# Reading a minibinder's interface, step by step

Picture a surface where hydrophobic side chains mingle with glutamines and arginines, spread over helices, strands and loops. It belongs to our target, an isochorismatase-like domain-containing protein from Bacillota, and a 64-residue minibinder covers it with a four-stranded sheet and adjoining loops.

The target: MKVALLIVDMQKGCREETPCKSAFDSSVEYINEISQYFRKKNYPVVIIKDVEVGSPGSEEFECVDALAISDNDIVIHKQHCNAFWETELDNVLKNERIDGIIVSGFAAEHCVLFTYNGARERGYNVFLLQNGIAGLDEEEIRRIQLLRPIVNYQALEYFL

The starting binder: MRREEFIEKIKEEASKKGLTIDELFILDQYSDKAFQAAFRSDGKNYVVVKSLLELIIVEVDKAK

Predicted structure:
Amino acid sequence: MKVALLIVDMQKGCREETPCKSAFDSSVEYINEISQYFRKKNYPVVIIKDVEVGSPGSEEFECVDALAISDNDIVIHKQHCNAFWETELDNVLKNERIDGIIVSGFAAEHCVLFTYNGARERGYNVFLLQNGIAGLDEEEIRRIQLLRPIVNYQALEYFL
Amino acid sequence: MRREEFIEKIKEEASKKGLTIDELFILDQYSDKAFQAAFRSDGKNYVVVKSLLELIIVEVDKAK
């Protein structure tokens, strides 16, 4: 199985919106550790930015400064909750021969959930990154990780 | 006890796929309903992910 890491909507406008800023920042730190591991092993890292967050060109549209991004990362702009809908994401992943997806980012209640489902419906093996999910409500962040398949660092070592 | 039930569920699902479990490791327990494991079968590696809603077994081809 060849996997990619999706980092969904870790944008400044999203951090401003959520009352769960500590969980957001903790997620960024863990995502940074995991994405470095993907890059070292030459697995794709895909940065997803929602154009409805502050609009392109605004401060709010930019990813939070703490998020580690490499020049080789793939950047996809989306306008719907589902990152596959009306984007190049599916084509990019197929060109990279990806059949497994690790989803991380913001929000558990919204774009993370919709992107997870979008990937499942397109035939990918899909997992959420345990502790790499931010959201608007701490209980909902915990709930999606209970209801949907998650992988931690130890499980990821088998994929990478 | 919950670990034993998880192991039995893994054995059942592996048997449906025609897989024999040679070695099995519990990797994490997120809750009493959510586990992660790995096992070997005929020289291949598998990751098992159990959430409340489902149990997934995937071949990963490489053990590190």
């Amino acid at each position: 199985m060849k996997v990619a890491l999706l980092i969904v909507d870790m944008q400044k406008g999203c951090r401003e919106e959520t009352p769960c800023k500590s969980a957001f920042d903790s997620s960024v730190e863990y995502i940074n550790e995991i994405s470095q591991y993907f890059r070292k092993k030459n697995y794709p890292v895909v940065i997803i930015k929602d154009v409805e967050v502050g609009s392109p060109g605004s401060e709010e549209f930019e990813c939070v400064d703490a998020l580690a991004i490499s020049d080789n990362d793939i950047v996809i702009h989306k306008q719907h909750c589902n990152a596959f809908w009306e984007t190049e994401l599916d084509n990019v992943l197929k060109n990279e021969r990806i059949d497994g997806i690790i989803v991380s980012g913001f929000a558990a209640e919204h774009c993370v959930l919709f992107t997870y489902n979008g990937a499942r419906e397109r035939g990918y093996n899909v997992f959420l990154l345990q502790n790499g999910i931010a959201g608007l409500d701490e209980e909902e962040i915990r709930r999606i990780q209970l209801l949907r398949p998650i992988v931690n660092y130890q499980a990821l070592e088998y994929f990478l | 006890m919950r670990r034993e039930e998880f192991i039995e569920k893994i054995k059942e699902e592996a048997s449906k796929k025609g897989l024999t479990i040679d070695e099995l490791f519990i990797l994490d327990q997120y809750s009493d309903k959510a586990f992660q494991a790995a096992f070997r079968s005929d020289g291949k590696n598998y990751v098992v992910v159990k959430s409340l809603l489902e149990l997934i077994i995937v071949e990963v081809d490489k053990a590190k």

Nobody has measured binding here; every structure and effect is a computed prediction. Each step alters the template, meaning the best design so far. Residues numbered above 100, along with Met1 and Tyr43, are the target's; the others we name are the binder's.

## Step 1: L27F, Q36E

In the first strand, Leu27 rests on Gln154, Ala155 and Tyr158. In the second, Gln36 touches Val151 and hydrogen-bonds to Gln130 and the Asn152 backbone. Given L27F and Q36E, predicted binding drops sharply.

Neither new residue keeps a steady contact, and Asp28 and Tyr30 let go of Gln130. Phenylalanine may be too bulky, while glutamate cannot donate hydrogen bonds as glutamine does.

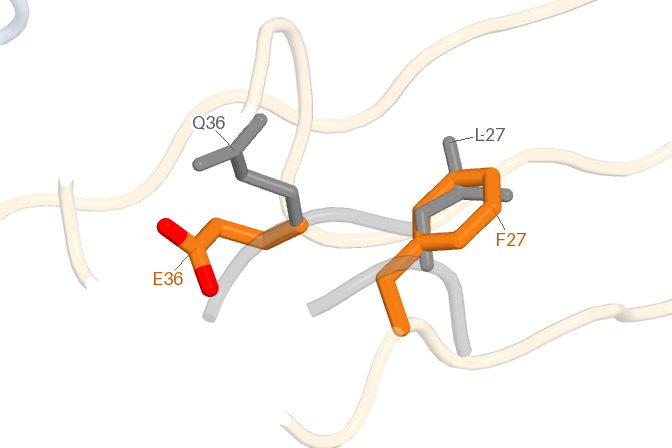
Q36E and L27F, old binder overlaid on the new pose, with old side chains gray, new ones orange and no target residue (blue in close-ups) near enough to draw. These views use one predicted model apiece and draw its polar contacts as dashes; only those that persist from model to model count as bonds in the text.

## Step 2: Q36W, S51F

Q36W replaces that same glutamine. S51F replaces a third-strand serine that touches Arg148 and hydrogen-bonds to the Leu147 backbone. We annotate this pair as strongly affinity-reducing in prediction.

The binder finds no reliable placement. Large rings plausibly crowd these polar sites.

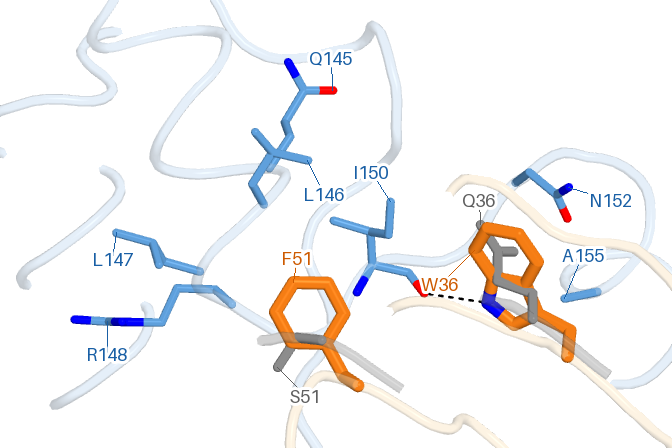
Q36W and S51F near Leu147, Arg148 and Asn152.

## Step 3: Y30V, V60R

Tyr30, in the first strand, lies against Gln130, Gln145 and Ile150; the loop residue Val60 lies against Tyr158 and Phe159. Seemingly, the variant's predicted affinity is far lower than the template's.

Its position is uncertain. Valine probably cannot cover the ring's footprint, and arginine brings charge to a hydrophobic contact.

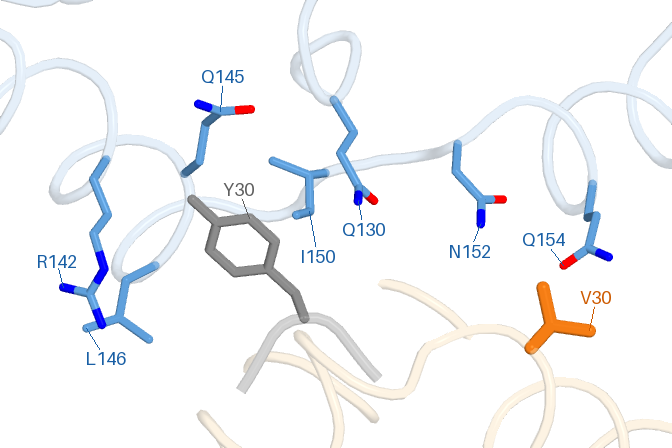
Y30V, overlaid on the earlier pose, near Gln130, Gln145 and Ile150.

## Step 4: Y30V, Q36N, V60I

Now we shorten Tyr30 and Gln36, both partners of Gln130, and enlarge Val60 beside Phe159. Put simply, the binder is predicted to stick much less tightly.

No dependable pose emerges. Y30V recurs, making it a suspect, but asparagine might also fall short of glutamine's partners.

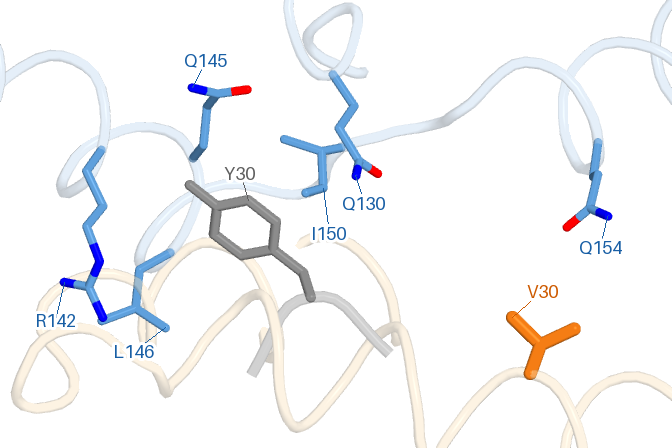
Y30V, overlaid on the earlier pose, near Gln130, Leu146 and Ile150.

## Step 5: Y30F, A38K, E59F

Here we remove Tyr30's hydroxyl, replace the second-strand Ala38, which sits on Tyr158, and replace the fourth-strand Glu59, which grazes Met1. Modelled binding is greatly diminished.

Phe30 keeps the old contacts and adds Arg142 and Leu146, while Lys38 still meets Tyr158 and Phe59 grazes Met1. Elsewhere, bonds form and break, and Val58 leaves Phe127. Lysine might be awkward in alanine's space, but the contacts identify no clear cause.

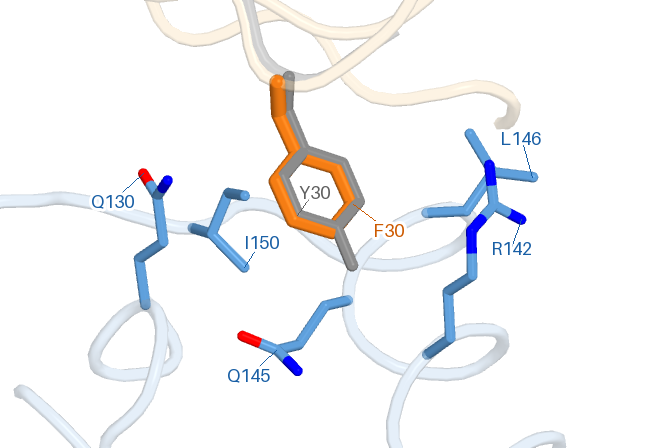
Y30F among Gln130, Arg142, Gln145, Leu146 and Ile150.

## Step 6: V58P, E59H, V60I

Val58, in the fourth strand, touches Met1, Phe127 and Phe159. Glu59 skims Met1, and Val60 meets Tyr158 and Phe159. With all three replaced, computed binding falls steeply.

The complex is poorly defined. Proline lacks a backbone NH and may disrupt the strand, though V60I also accompanied an earlier loss.

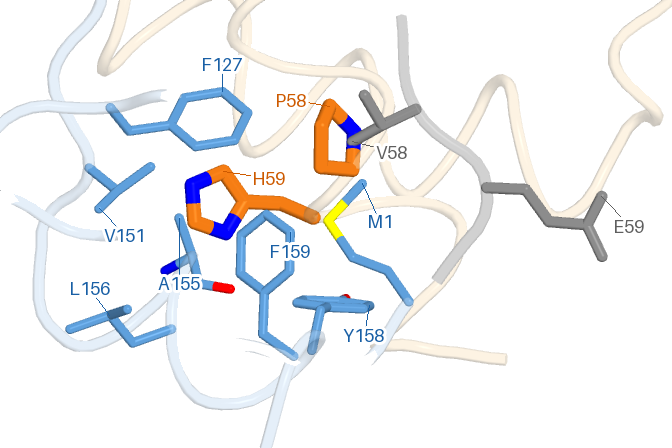
V58P and E59H, overlaid on the earlier pose, near Met1, Phe127 and Phe159.

## Step 7: S51N, E59D

We return to Ser51, bonded to the Leu147 backbone, and Glu59, at the fringe by Met1. Our annotation from the prediction is roughly affinity-neutral, and the template stays.

Asn51 loses that bond but still touches Arg148; Asp59 remains peripheral. Tyr30 gains a bond to Gln145, and Val60 takes over from Asp61 in bonding Met1. Serine's bond appears dispensable.

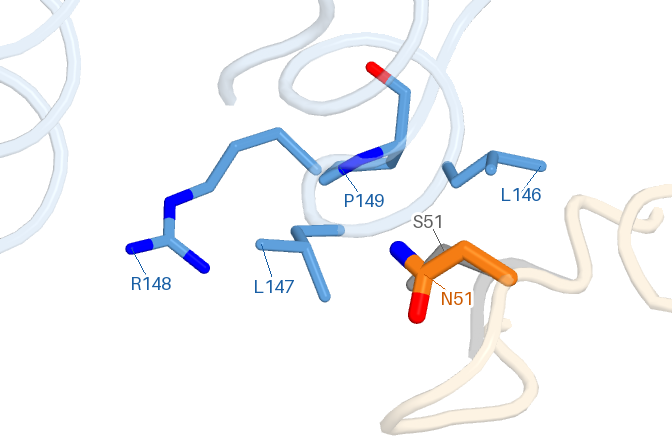
S51N beside Leu147, Arg148 and Pro149.

## Step 8: D28A, S51Y, K64R

First-strand Asp28 hydrogen-bonds to Gln130 and touches Asn152. Ser51 adjoins Leu147 and Arg148, and terminal Lys64 brushes Glu157. This variant's affinity appears, by computation, far below the template's.

It has no convincing pose. Position 51 may again lack room for a ring, although alanine also removes Asp28's bonding group.

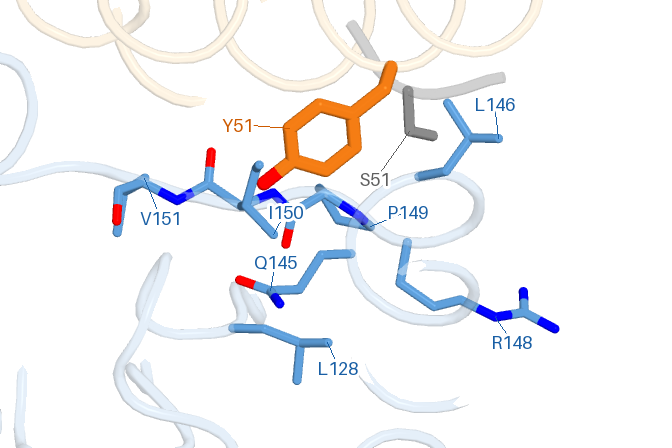
S51Y, overlaid on the earlier pose, near Arg148, Pro149 and Ile150.

## Step 9: A34V, L53Q

Ala34, in the second strand, scarcely reaches Leu146, and the loop residue Leu53 leans on Leu147. In plain terms, the binder is expected to stick more tightly, and this becomes our template.

Val34 packs against Leu146 and Ile150. Gln53 keeps Leu147 and hydrogen-bonds to Arg148, while Ser51 loses its backbone partner. Filling a hydrophobic gap and pairing an amide with arginine could both help; we cannot separate them.

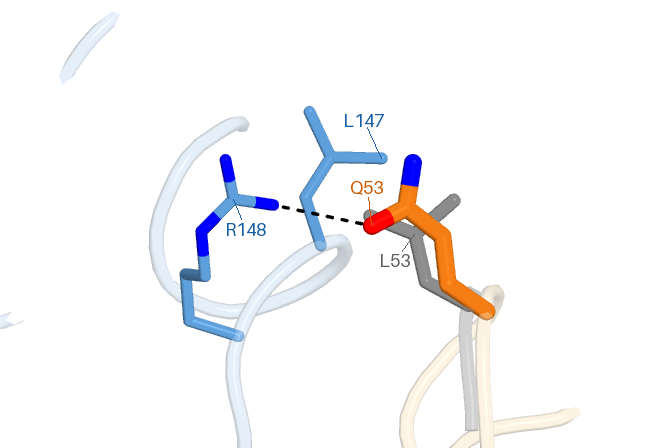
L53Q beside Leu147 and Arg148.

## Step 10: F25L, L52Q, K62R

First-strand Phe25 grazes Tyr158. Leu52, in a loop, contacts Leu146 and Leu147 and shares a backbone hydrogen bond with Leu146. Lys62 bonds to Tyr43 and touches Leu160. Together the replacements diminish predicted binding.

Gln52 preserves its contacts, but Arg62 holds none steadily. Leu25 meets Tyr158, and Ile26 takes over Leu27's partners, suggesting a slipped strand. Glutamine may also suit the target's leucines less well.

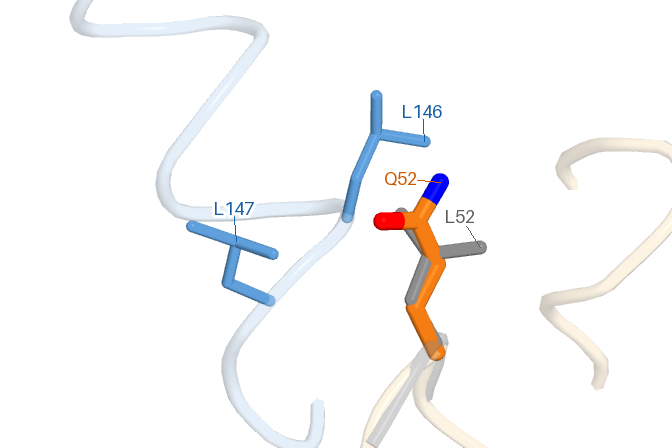
L52Q beside Leu146 and Leu147.

## Step 11: E54S, K62W

Fourth-strand Glu54 forms a salt bridge with Arg120, and Lys62 reaches Tyr43 and Leu160. Given E54S and K62W, modelled binding drops a long way.

We get no trustworthy pose. Serine cannot supply the charge pair, and tryptophan's bulk may add trouble.

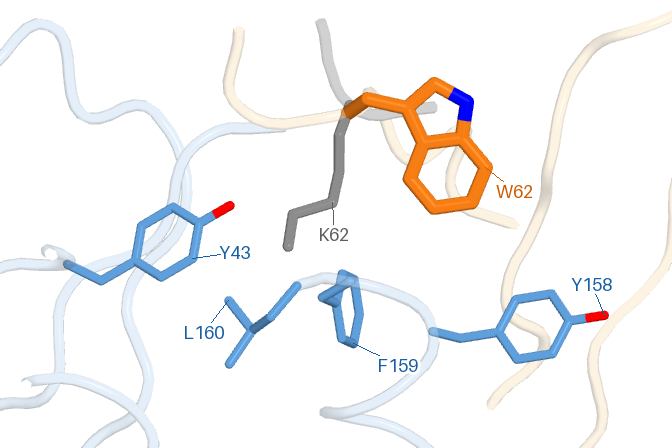
K62W near Tyr43, Tyr158, Phe159 and Leu160.

## Step 12: F25Y, L52R, E54Q

These replace Phe25 at the edge of Tyr158, Leu52 on Leu146 and Leu147, and Arg120's partner Glu54. The predicted annotation is affinity-reducing.

Tyr25 stays marginal, Arg52 keeps Leu146 but loses Leu147, and Gln54 finds no lasting partner. Reduced packing and the missing salt bridge are both likely costs.

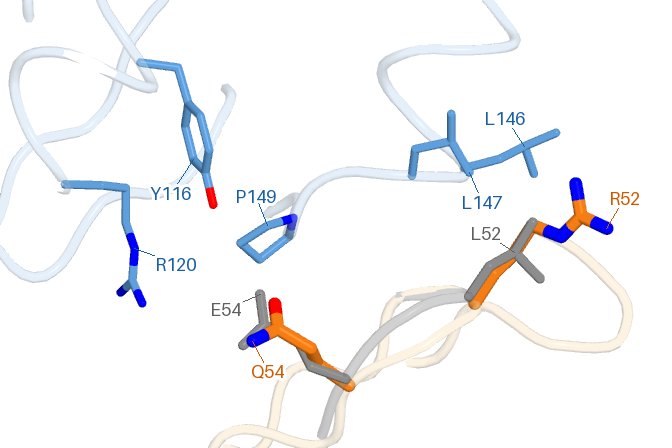
L52R and E54Q near Arg120, Leu146 and Leu147.

## Step 13: E54I, E59R

We swap Glu54, paired with Arg120, for isoleucine, and reverse the charge of Glu59 near Met1. Computed affinity seems lower than the template's.

Ile54 makes no steady contact, Arg59 still only skims Met1, and Gln53 releases Leu147 and Arg148. Every variant lacking Glu54 has fared worse, which suggests its charge matters.

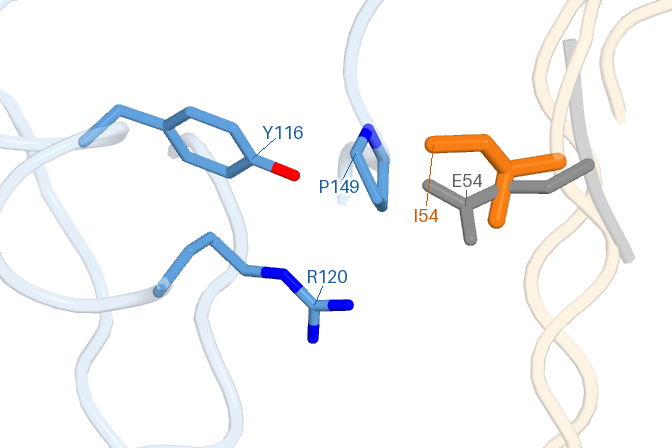
E54I near Tyr116, Arg120 and Pro149.

## Step 14: L27I, Y30F

Leu27 lies on Gln154, Ala155 and Tyr158; Tyr30 now covers Gln130, Gln145, Leu146 and Ile150. Put simply, the variant is predicted to stick about as before, so we keep the template.

Both new residues retain those partners, though Asp28 leaves Asn152. The ring at 30 seems more important than its hydroxyl, which points to the other replacements in step 5.

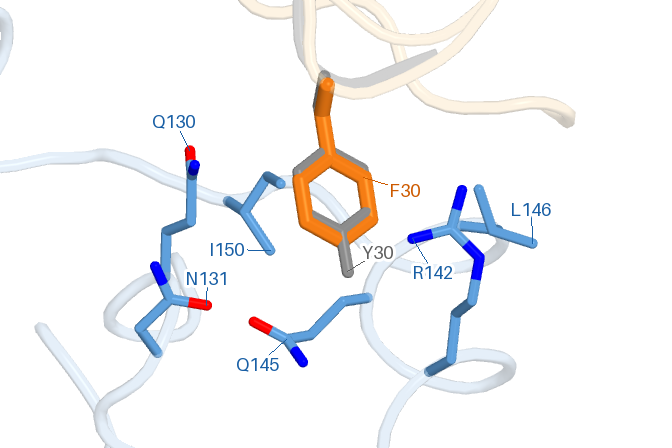
Y30F among Gln130, Gln145, Leu146 and Ile150.

## Step 15: K33E, D61N, K64R

Here we examine loop positions. Lys33 and Lys64 have no steady target contact in this template, and Asp61 just brushes Met1. Predicted binding is enhanced, and we carry all three replacements forward.

Asn61 hydrogen-bonds to the Met1 backbone, Glu33 and Arg64 remain unengaged, and Asp28 leaves Asn152. The new bond may help, but the contacts explain little beyond that.

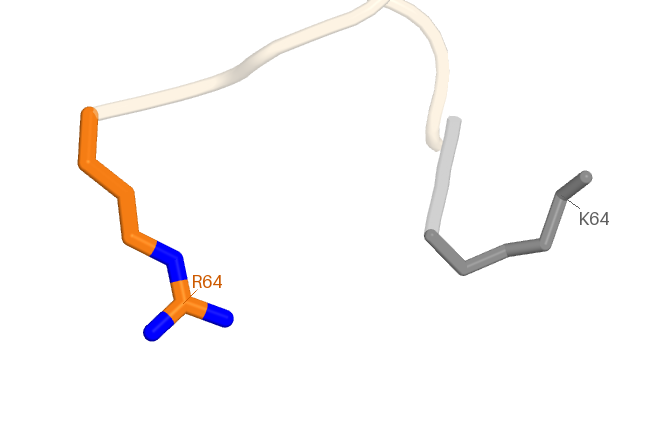
K64R, old binder overlaid on the new pose, with no target residue near enough to draw.

## Step 16: V49Y, V60F, N61V

Third-strand Val49 sits on Phe127 and Pro149, Val60 on Tyr158 and Phe159, and Asn61 bonds to Met1. With these replacements, expected binding plunges.

The binder cannot be placed with confidence. Rings may overfill both valine sites, and Val61 has no polar side chain to offer.

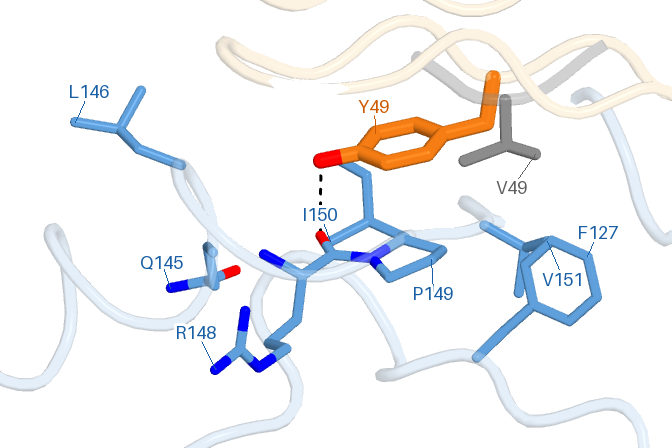
V49Y near Phe127, Pro149 and Val151.

## Step 17: V49T, L52E

We put polar residues in place of Val49, on Phe127 and Pro149, and Leu52, on Leu146 and Leu147. The prediction marks them as strongly affinity-reducing.

Thr49 keeps its packing and bonds to the Ile150 backbone. Glu52 gains a salt bridge with Arg148 but abandons Leu146, backbone bond included. Asp28 and Tyr30 lose Gln130. The new polar contacts apparently cannot repay this rearrangement.

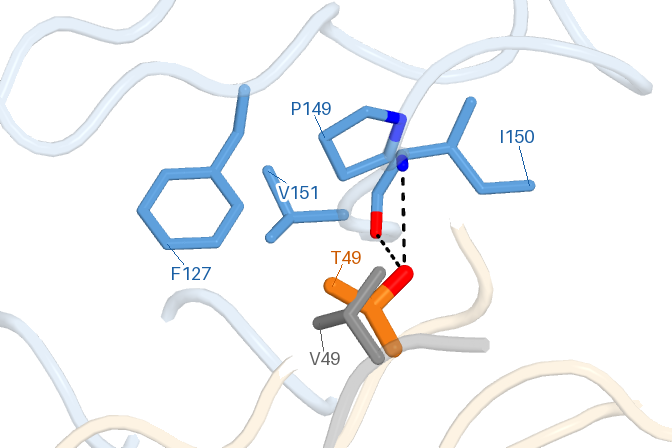
V49T beside Phe127, Pro149 and Ile150.

## Step 18: V34Y, V49W, K62W

Aromatics replace Val34 against Leu146 and Ile150, Val49 against Phe127 and Pro149, and Lys62, which now only grazes Tyr158. Modelled affinity looks far lower than the template's.

No reliable arrangement appears. Crowding is plausible, though we cannot say at which site.

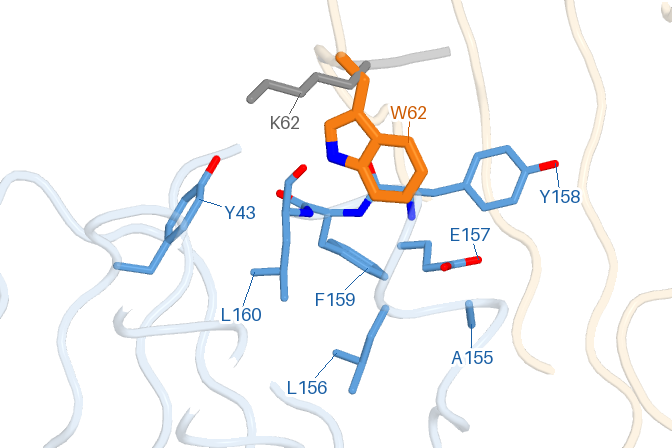
K62W, overlaid on the earlier pose, near Tyr43, Tyr158 and Leu160.

## Step 19: I21V, L52P

The loop residue Ile21 has no steady target contact, whereas Leu52 packs on Leu146 and Leu147 and bonds to Leu146 through its backbone. In short, the binder is predicted to stick less tightly.

Val21 stays unengaged. Pro52 keeps the packing but loses the bond, probably because proline has no NH. Gln53 also releases Leu147 and Arg148, and Asp28 loses Gln130.

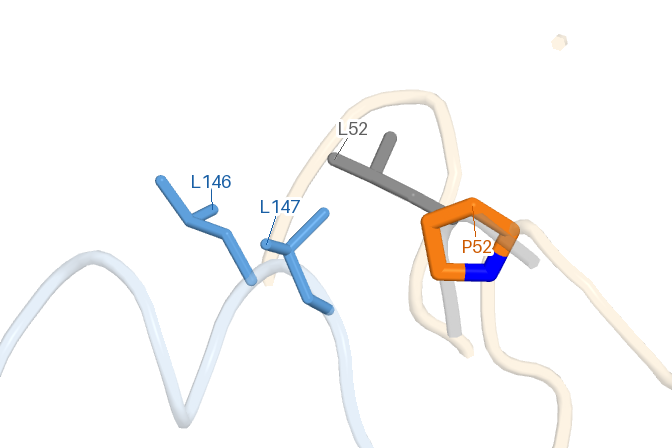
L52P beside Leu146 and Leu147.

## What this target wants

Our best design comes from step 15. It carries K33E, A34V, L53Q, D61N and K64R, has a confidently modelled interface, and is predicted to bind better than the start.

Its sequence: MRREEFIEKIKEEASKKGLTIDELFILDQYSDEVFQAAFRSDGKNYVVVKSLQELIIVEVNKAR

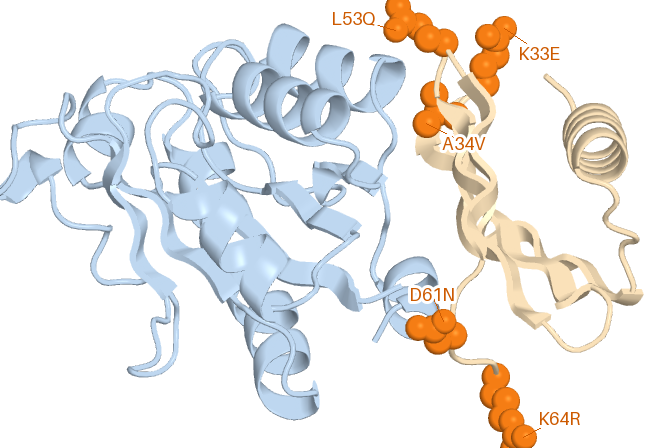
The final complex, target pale blue and binder pale orange, with side chains changed from the start as orange spheres.

Because replacements always came in groups, our lessons about single positions are inferences. The predictions favor compact hydrophobic residues on the binder's sheet and its edges: Val34 against Leu146 and Ile150, Val49 against Phe127 and Pro149, and Ala38, Val47, Val58 and Val60 along Tyr158 and Phe159. Position 27 accepts leucine or isoleucine, position 30 tyrosine or phenylalanine, and position 52 does best as leucine, with its backbone bonded to Leu146.

Among polar contacts, they favor Asp28 and Gln36 at Gln130, Gln53 at Arg148, Glu54 opposite Arg120, Asn61 by Met1, and a small polar residue at 51. They argue against large rings at 34, 36, 49, 51, 60 or 62, proline at 52 or 58, charges at hydrophobic sites, and giving up the salt bridge to Arg120.